The starting design is an antibody Fv that sits against a RidA family protein from Pseudomonadota, making contact mainly through the loops of its light chain (LC), with help from the heavy chain (HC). All structures and effects on binding described here come from a structure prediction model, not from experiments.

Target: MARERYFTGSRFEERGGYARGMRDGDMVFMSGCVGFDYQKDTIADDVVEQTHQAFRNVNNGLDALGSSFADVVRIVIYIADRAYYEEIVDIIGEHCRDVRPANTFIVAQLVDPRMKVEIEVTARDQKDAS

Starting design: VH: QVQLQESGPGLVKPSETLSLTCTVSGFSITKNAWHWVRQAPGKGLEWLGVIFPKGTIIYNTPFTSRLTISVDTSKNQFSLKLSSVTAADTAVYYCAREDKVPLDHWGQGTLVTVSS VL: EIVLTQSPDFQSVTPKEKVTITCRASQSILGELHWYQQKPDQSPKLLIKHDTKLNSGIPSRFSGSGSGTDFTLTINSLEAEDAATYYCQQTGYKRDTFGQGTKLEIK

This is the structural model for those sequences.
Amino acid sequence: MARERYFTGSRFEERGGYARGMRDGDMVFMSGCVGFDYQKDTIADDVVEQTHQAFRNVNNGLDALGSSFADVVRIVIYIADRAYYEEIVDIIGEHCRDVRPANTFIVAQLVDPRMKVEIEVTARDQKDAS
Amino acid sequence: QVQLQESGPGLVKPSETLSLTCTVSGFSITKNAWHWVRQAPGKGLEWLGVIFPKGTIIYNTPFTSRLTISVDTSKNQFSLKLSSVTAADTAVYYCAREDKVPLDHWGQGTLVTVSS
Amino acid sequence: EIVLTQSPDFQSVTPKEKVTITCRASQSILGELHWYQQKPDQSPKLLIKHDTKLNSGIPSRFSGSGSGTDFTLTINSLEAEDAATYYCQQTGYKRDTFGQGTKLEIK
Repeated sequence: MARERYFTGSRFEERGGYARGMRDGDMVFMSGCVGFDYQKDTIADDVVEQTHQAFRNVNNGLDALGSSFADVVRIVIYIADRAYYEEIVDIIGEHCRDVRPANTFIVAQLVDPRMKVEIEVTARDQKDAS
Repeated sequence: QVQLQESGPGLVKPSETLSLTCTVSGFSITKNAWHWVRQAPGKGLEWLGVIFPKGTIIYNTPFTSRLTISVDTSKNQFSLKLSSVTAADTAVYYCAREDKVPLDHWGQGTLVTVSS
Repeated sequence: EIVLTQSPDFQSVTPKEKVTITCRASQSILGELHWYQQKPDQSPKLLIKHDTKLNSGIPSRFSGSGSGTDFTLTINSLEAEDAATYYCQQTGYKRDTFGQGTKLEIK
């Protein structure tokens, strides 16, 4: 099967030599998505708004690669500060509750101080549509 | 040695299409990203857009409906077309090479006047 | 979109003076602020890249400083040849922008 790649057009993808998302067979891998709004060239200061935007960016990539959040089997969430957990955990739960992916939630400094949250997912096509 | 040269008509009538070509010498156009920047007389620099090595093109927002950037790898050239021009599009147009992000080589610039 | 606001728009300066030009970004930028010099009737010339890095061949009297939203270009002992317009550029978002320019003239 041919591999398929998704790009946002961000210069970070060009400089780092990576795709925003990759389909390899029945698997879809999303690079970490942060709260950048690529249409408006903005990033909100608020971690809640960054989380909503990061999920939009994840879902845009999944959709472009013929997948959806319903097919997510693994999610990793990075937050820049422990205090952000309480601000966003219910948002994470709303996206994940009916999907139940394997989850890692970790506090770590991100590569850019504007970034407060980063979300990476892995999806796999479900074998039976029923 | 990398050299960039803009070429095209210096006078364009209102409502028509402005068309420019940048010829790159001493360097393969497929290796880097390439930019168009313009400067109206007495005004500042205005970024128009970029084409990346893999063909991704990003336009500045006000120009998305009128601007086309393209590349011809066989001629080592990239081009700009700006449709429906007005007097506000009168400017010096520069092509430039992106190297490790900033624009390290610029063409000489070519003045395009939009006038009846 | 990201707006870069330079200060001042214009400054009349004396040779040997220390000159500072500021660039304020409407949102934070990391390592993606660059400075250009443009002399009359010439193409822009890259001076400072990635906030603080002096480009090859640029005199050491030029320096860049700052981070986040506030950036400064400094000319530590102005030469007559430094009369020019200076632009900041950001590349920290999908679309690039330039500041409006700062023109330096010799008294």

Residues marked HC or LC are the binder's, and unmarked ones are the target's. Numbering runs sequentially along each chain and follows no antibody scheme.

CDR-L3 lies along the target loop from Phe36 to Ile43, while CDR-L1 reaches Asp112, Pro113 and Arg114. CDR-H2 rests on Gly9 and Glu14, and CDR-H3 meets the helical residues Arg11 and Arg15, sharing Arg11 with CDR-L3. This design is the first baseline, and any design that beats the baseline takes its place.

Changing LC Tyr93 to Asp gives a design that underperforms in silico. The tyrosine, in CDR-L3, lies against Phe36, Asp41, Thr42, Ile43 and Arg114, and hydrogen-bonds to that arginine. With aspartate, the model cannot place the binder reliably. A broad ring has given way to a short acid near Asp41, so lost packing and charge repulsion are both plausible causes.

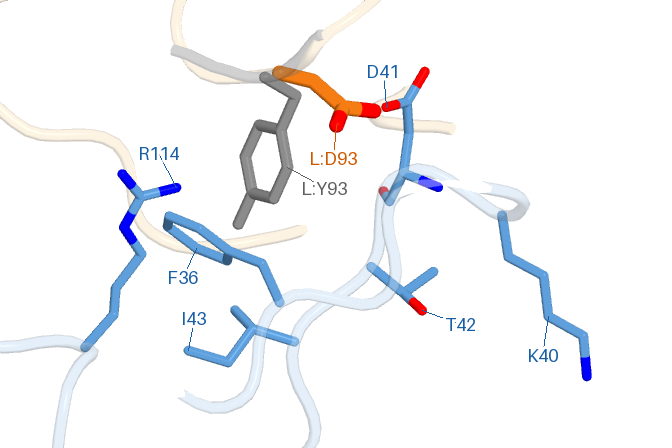
LC Tyr93 to Asp, overlaid on the baseline pose, with the old side chain gray, the new one orange and target residues, including Phe36, Asp41 and Arg114, blue. These views use one predicted model apiece and draw its polar contacts as dashes; the text counts only contacts that most of the models share.

The replacement of LC Asp96 to Asn is predicted to weaken binding. The aspartate forms a salt bridge with Arg11, and with asparagine the binding geometry becomes uncertain. Because the amide is nearly the same size as the acid, the missing negative charge is the likely cause.

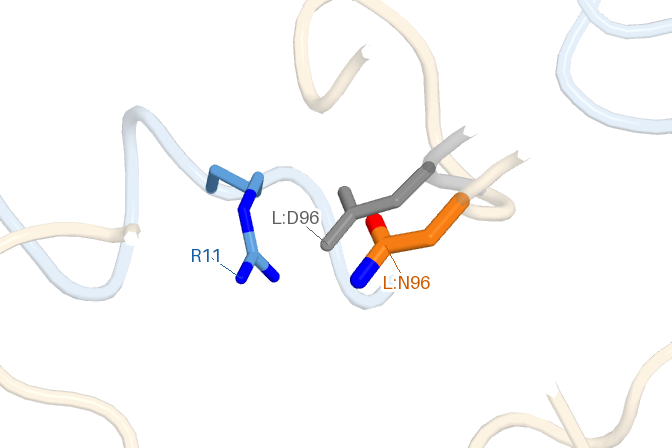
LC Asp96 to Asn, beside the target's Arg11.

With HC Val101 to Met, the design ranks about level with the baseline, and valine stays. In CDR-H3, valine touches Arg11 and Arg15, and the longer methionine also reaches Phe12. The binder shifts, gaining contacts that include a hydrogen bond from HC Thr56 to Glu14, but losing the packing of HC Glu98 on Arg11 and of LC Tyr93 on Asp41 and Thr42. Gains and losses appear to cancel.

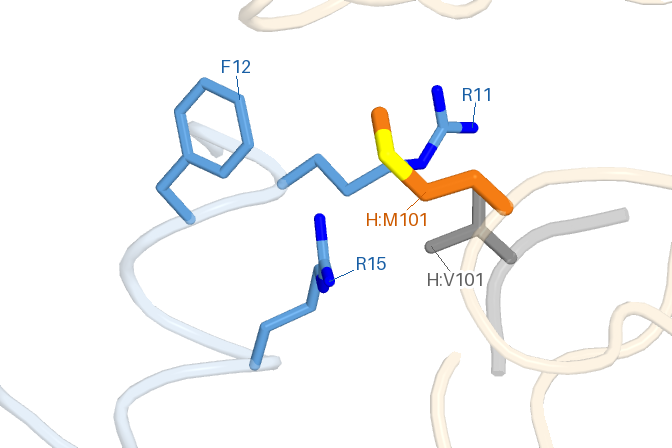
HC Val101 to Met, with Arg11, Phe12 and Arg15 of the target.

LC Leu30 to Ala comes out far ahead in the prediction and becomes the baseline. This CDR-L1 leucine leans on Asp112 and Pro113, whereas alanine touches only the proline. Nearby, the backbone of LC Gly92 gains a hydrogen bond to Arg114, and LC Tyr93 stops packing against that arginine. Trimming a greasy side chain away from the charged Asp112 may let this polar patch settle more comfortably.

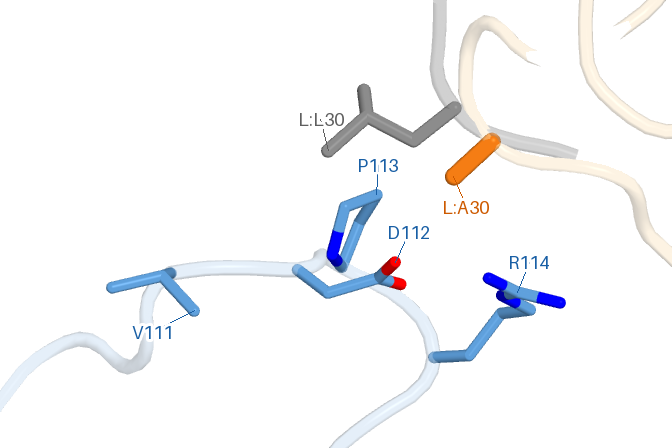
LC Leu30 to Ala, alongside the target stretch from Val111 to Arg114.

Adding LC Lys94 to Leu yields what is expected to be a stronger binder, and this replacement is carried forward too. The lysine's hydrogen bond to the Thr8 backbone is lost, but leucine keeps the contact with Tyr38 and adds one with Gly9. The main-chain hydrogen bond to Asp41 survives. A surface made of a glycine and an aromatic ring probably suits a nonpolar side chain better than a charged one.

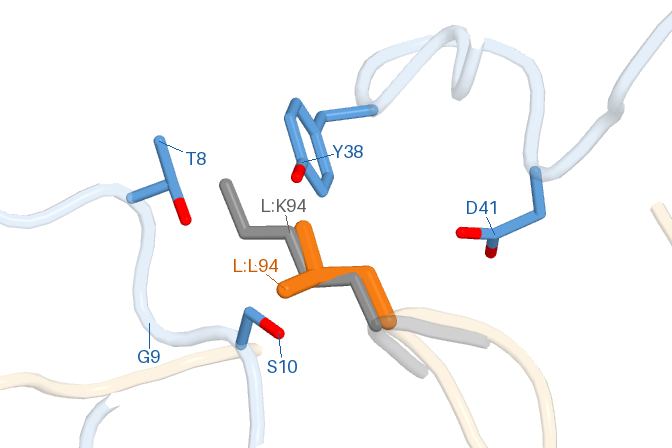
LC Lys94 to Leu, near target residues Thr8, Gly9, Tyr38 and Asp41.

A design with HC Val101 to Phe ranks lower than this new baseline. Phenylalanine touches Arg11 and Arg15 just as valine does, so the contacts alone do not explain the drop. A rigid ring may be harder to accommodate here than flexible methionine.

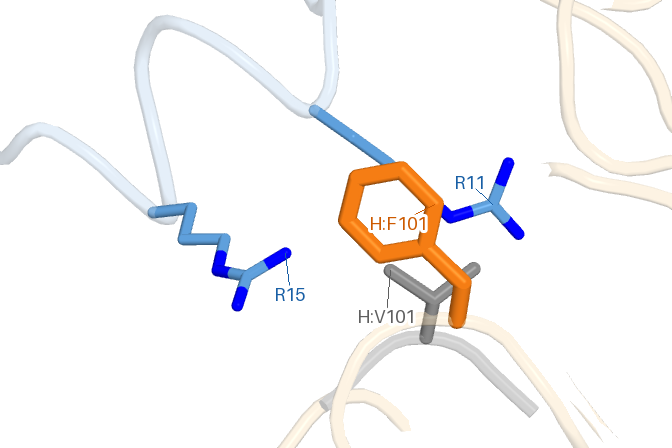
HC Val101 to Phe, next to the target's Arg11 and Arg15.

HC Pro53 to Val leaves predicted binding essentially unchanged and is not kept. Both residues rest against Glu14 from CDR-H2, and valine adds a backbone hydrogen bond to it. Unlike proline, valine has a backbone NH to donate, but the benefit may be offset by a less rigid loop.

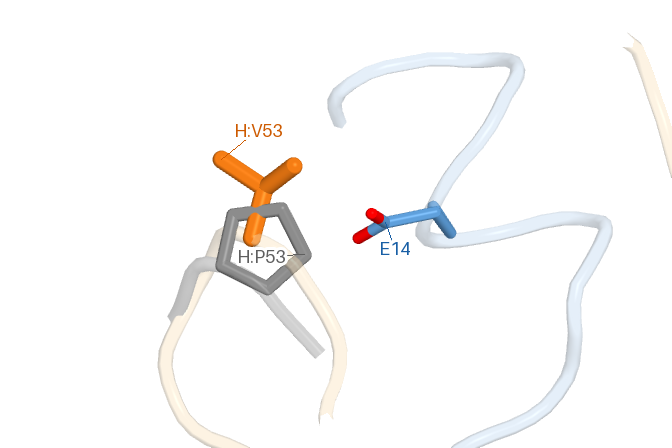
HC Pro53 to Val, with Glu14 of the target.

Taking LC Gly92 to Tyr puts the design far behind in the prediction. Glycine offers only its backbone hydrogen bond to Arg114, while tyrosine presses against Phe36, Asp112 and Arg114 and hydrogen-bonds to both charged residues. However, LC Tyr93 loses Phe36, and LC Ala30 loses Pro113 and Arg114. The new ring seems to win its contacts by displacing its neighbours, a reminder to judge a replacement across the whole interface.

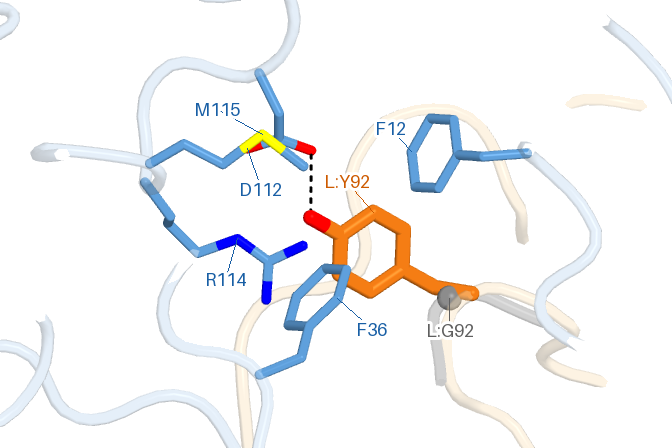
LC Gly92 to Tyr, among target residues including Phe36, Asp112 and Arg114.

HC Glu98 to Ala is predicted to weaken binding greatly. The CDR-H3 glutamate lies against Arg11 and forms a salt bridge with it. Alanine has neither the reach nor the charge, and no dependable arrangement of the complex emerges. Apparently LC Asp96 alone is not enough to hold this arginine.

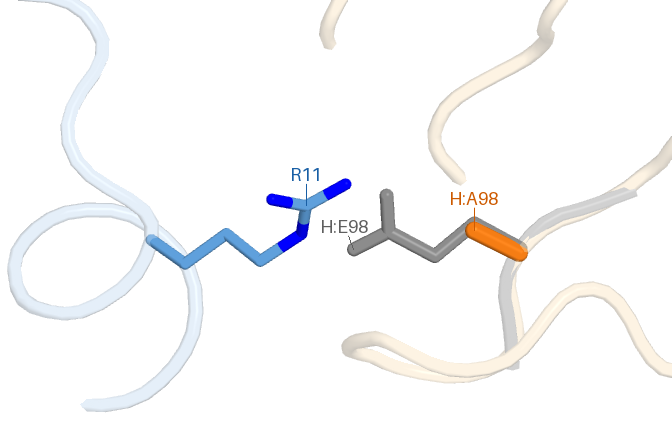
HC Glu98 to Ala, superimposed on the baseline pose beside the target's Arg11.

The design carrying LC Arg95 to Tyr ranks far lower. Arginine packs against Asp41, binds it through both a salt bridge and a main-chain hydrogen bond, and also hydrogen-bonds to the backbone of Tyr38. With tyrosine, the model is unsure where the binder sits, probably because a neutral ring cannot reproduce this charged network.

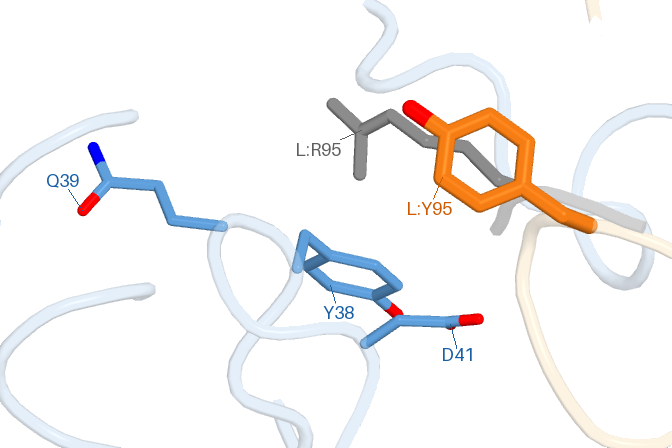
LC Arg95 to Tyr, with target residues Tyr38, Gln39 and Asp41.

LC Ile29 to Arg underperforms in silico by a wide margin. Either side chain only grazes Arg114, so direct contacts say little about why. Elsewhere, LC Gly92 and LC Tyr93 gain backbone hydrogen bonds to Arg11, while HC Phe52 and HC Glu98 stop packing against it and LC Ala30 loses Arg114. The isoleucine may support the shape of CDR-L1, so that a long, charged substitute disturbs the interface indirectly.

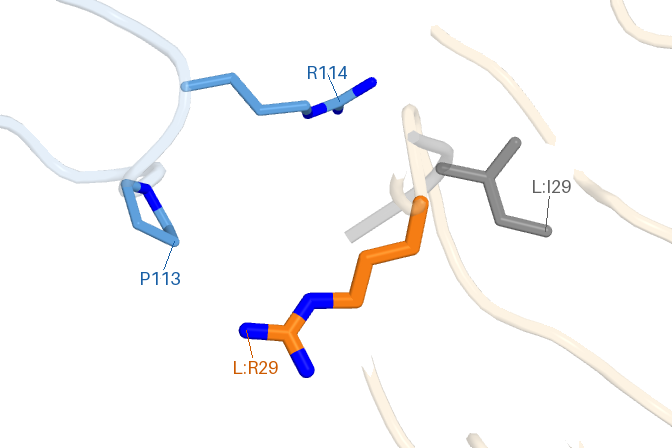
LC Ile29 to Arg, near the target's Pro113 and Arg114.

With LC Asp96 to Gln, the design is expected to be a much weaker binder. Glutamine cannot form the salt bridge to Arg11, and the complex is no longer modelled with confidence. Neutral amides of two lengths have now fallen behind here, which again points to a need for charge.

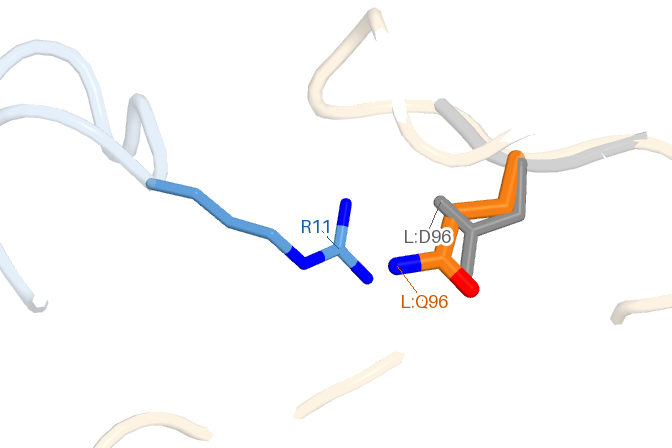
LC Asp96 to Gln, laid over the baseline pose with Arg11 of the target.

The replacement of LC Tyr93 to Trp comes out far behind in the prediction. In the baseline, tyrosine fits against Phe36, Asp41, Thr42 and Ile43, whereas tryptophan leaves the binder without a trustworthy placement. Since a small acid and a larger aromatic both do worse, the site seems to favor tyrosine's particular size and shape.

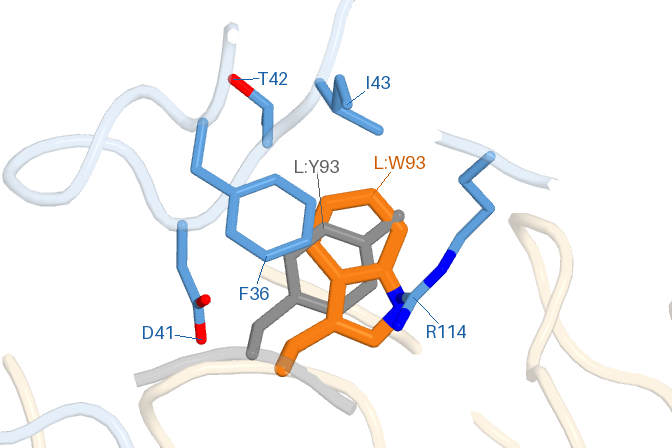
LC Tyr93 to Trp, with the target's Phe36, Asp41, Thr42, Ile43 and Arg114.

HC Val101 to Ala outperforms the baseline in silico and is kept. Where valine lies against Arg11 and Arg15, alanine only brushes Arg11. With methionine about neutral and phenylalanine unfavorable, added bulk seems to earn nothing here. A small side chain may leave the arginines more room, though the contacts do not establish this.

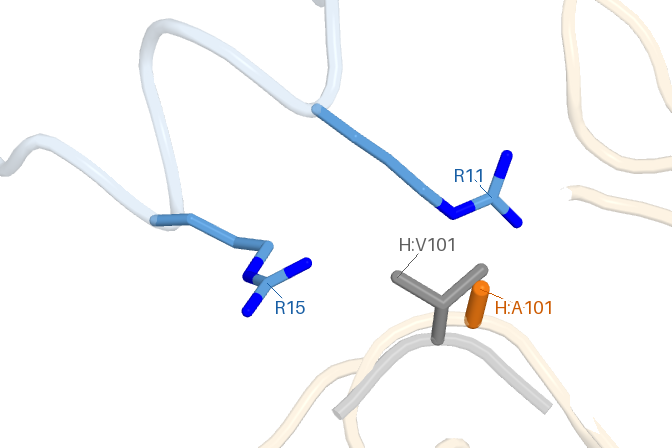
HC Val101 to Ala, shown with target residues Arg11 and Arg15.

The best design overall combines LC Leu30 to Ala, LC Lys94 to Leu and HC Val101 to Ala. It ranks far higher than the starting design, and its interface is predicted with confidence.

Final design: VH: QVQLQESGPGLVKPSETLSLTCTVSGFSITKNAWHWVRQAPGKGLEWLGVIFPKGTIIYNTPFTSRLTISVDTSKNQFSLKLSSVTAADTAVYYCAREDKAPLDHWGQGTLVTVSS VL: EIVLTQSPDFQSVTPKEKVTITCRASQSIAGELHWYQQKPDQSPKLLIKHDTKLNSGIPSRFSGSGSGTDFTLTINSLEAEDAATYYCQQTGYLRDTFGQGTKLEIK

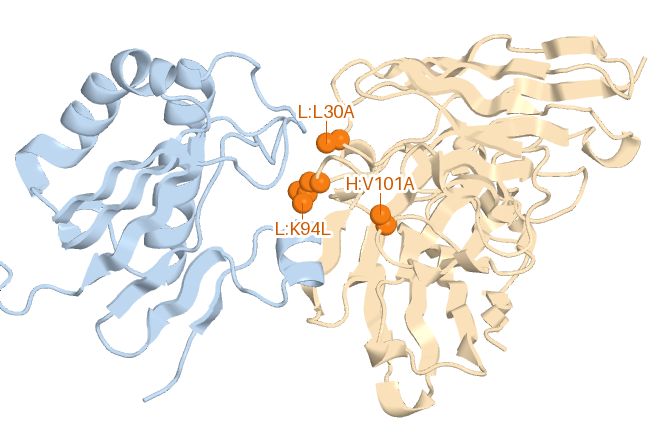
The whole final complex, with the target pale blue, the binder pale orange and the side chains that differ from the start as orange spheres.

Against this target, the predictions favor matched charges at the core of the interface: acids at HC 98 and LC 96 to hold Arg11, and arginine at LC 95 to pair with Asp41. They also favor tyrosine at LC 93 against the loop from Phe36 to Ile43, and a nonpolar leucine at LC 94 against Gly9 and Tyr38. Around this core, small residues do best among those tried, with alanine at LC 30 and HC 101 and glycine at LC 92. The changes to avoid, on these predictions, are neutralizing the core salt bridges, swapping the LC 93 tyrosine for a small acid or a larger ring, putting aromatic bulk at LC 92 or HC 101, and exchanging the isoleucine at LC 29 for a long, charged side chain.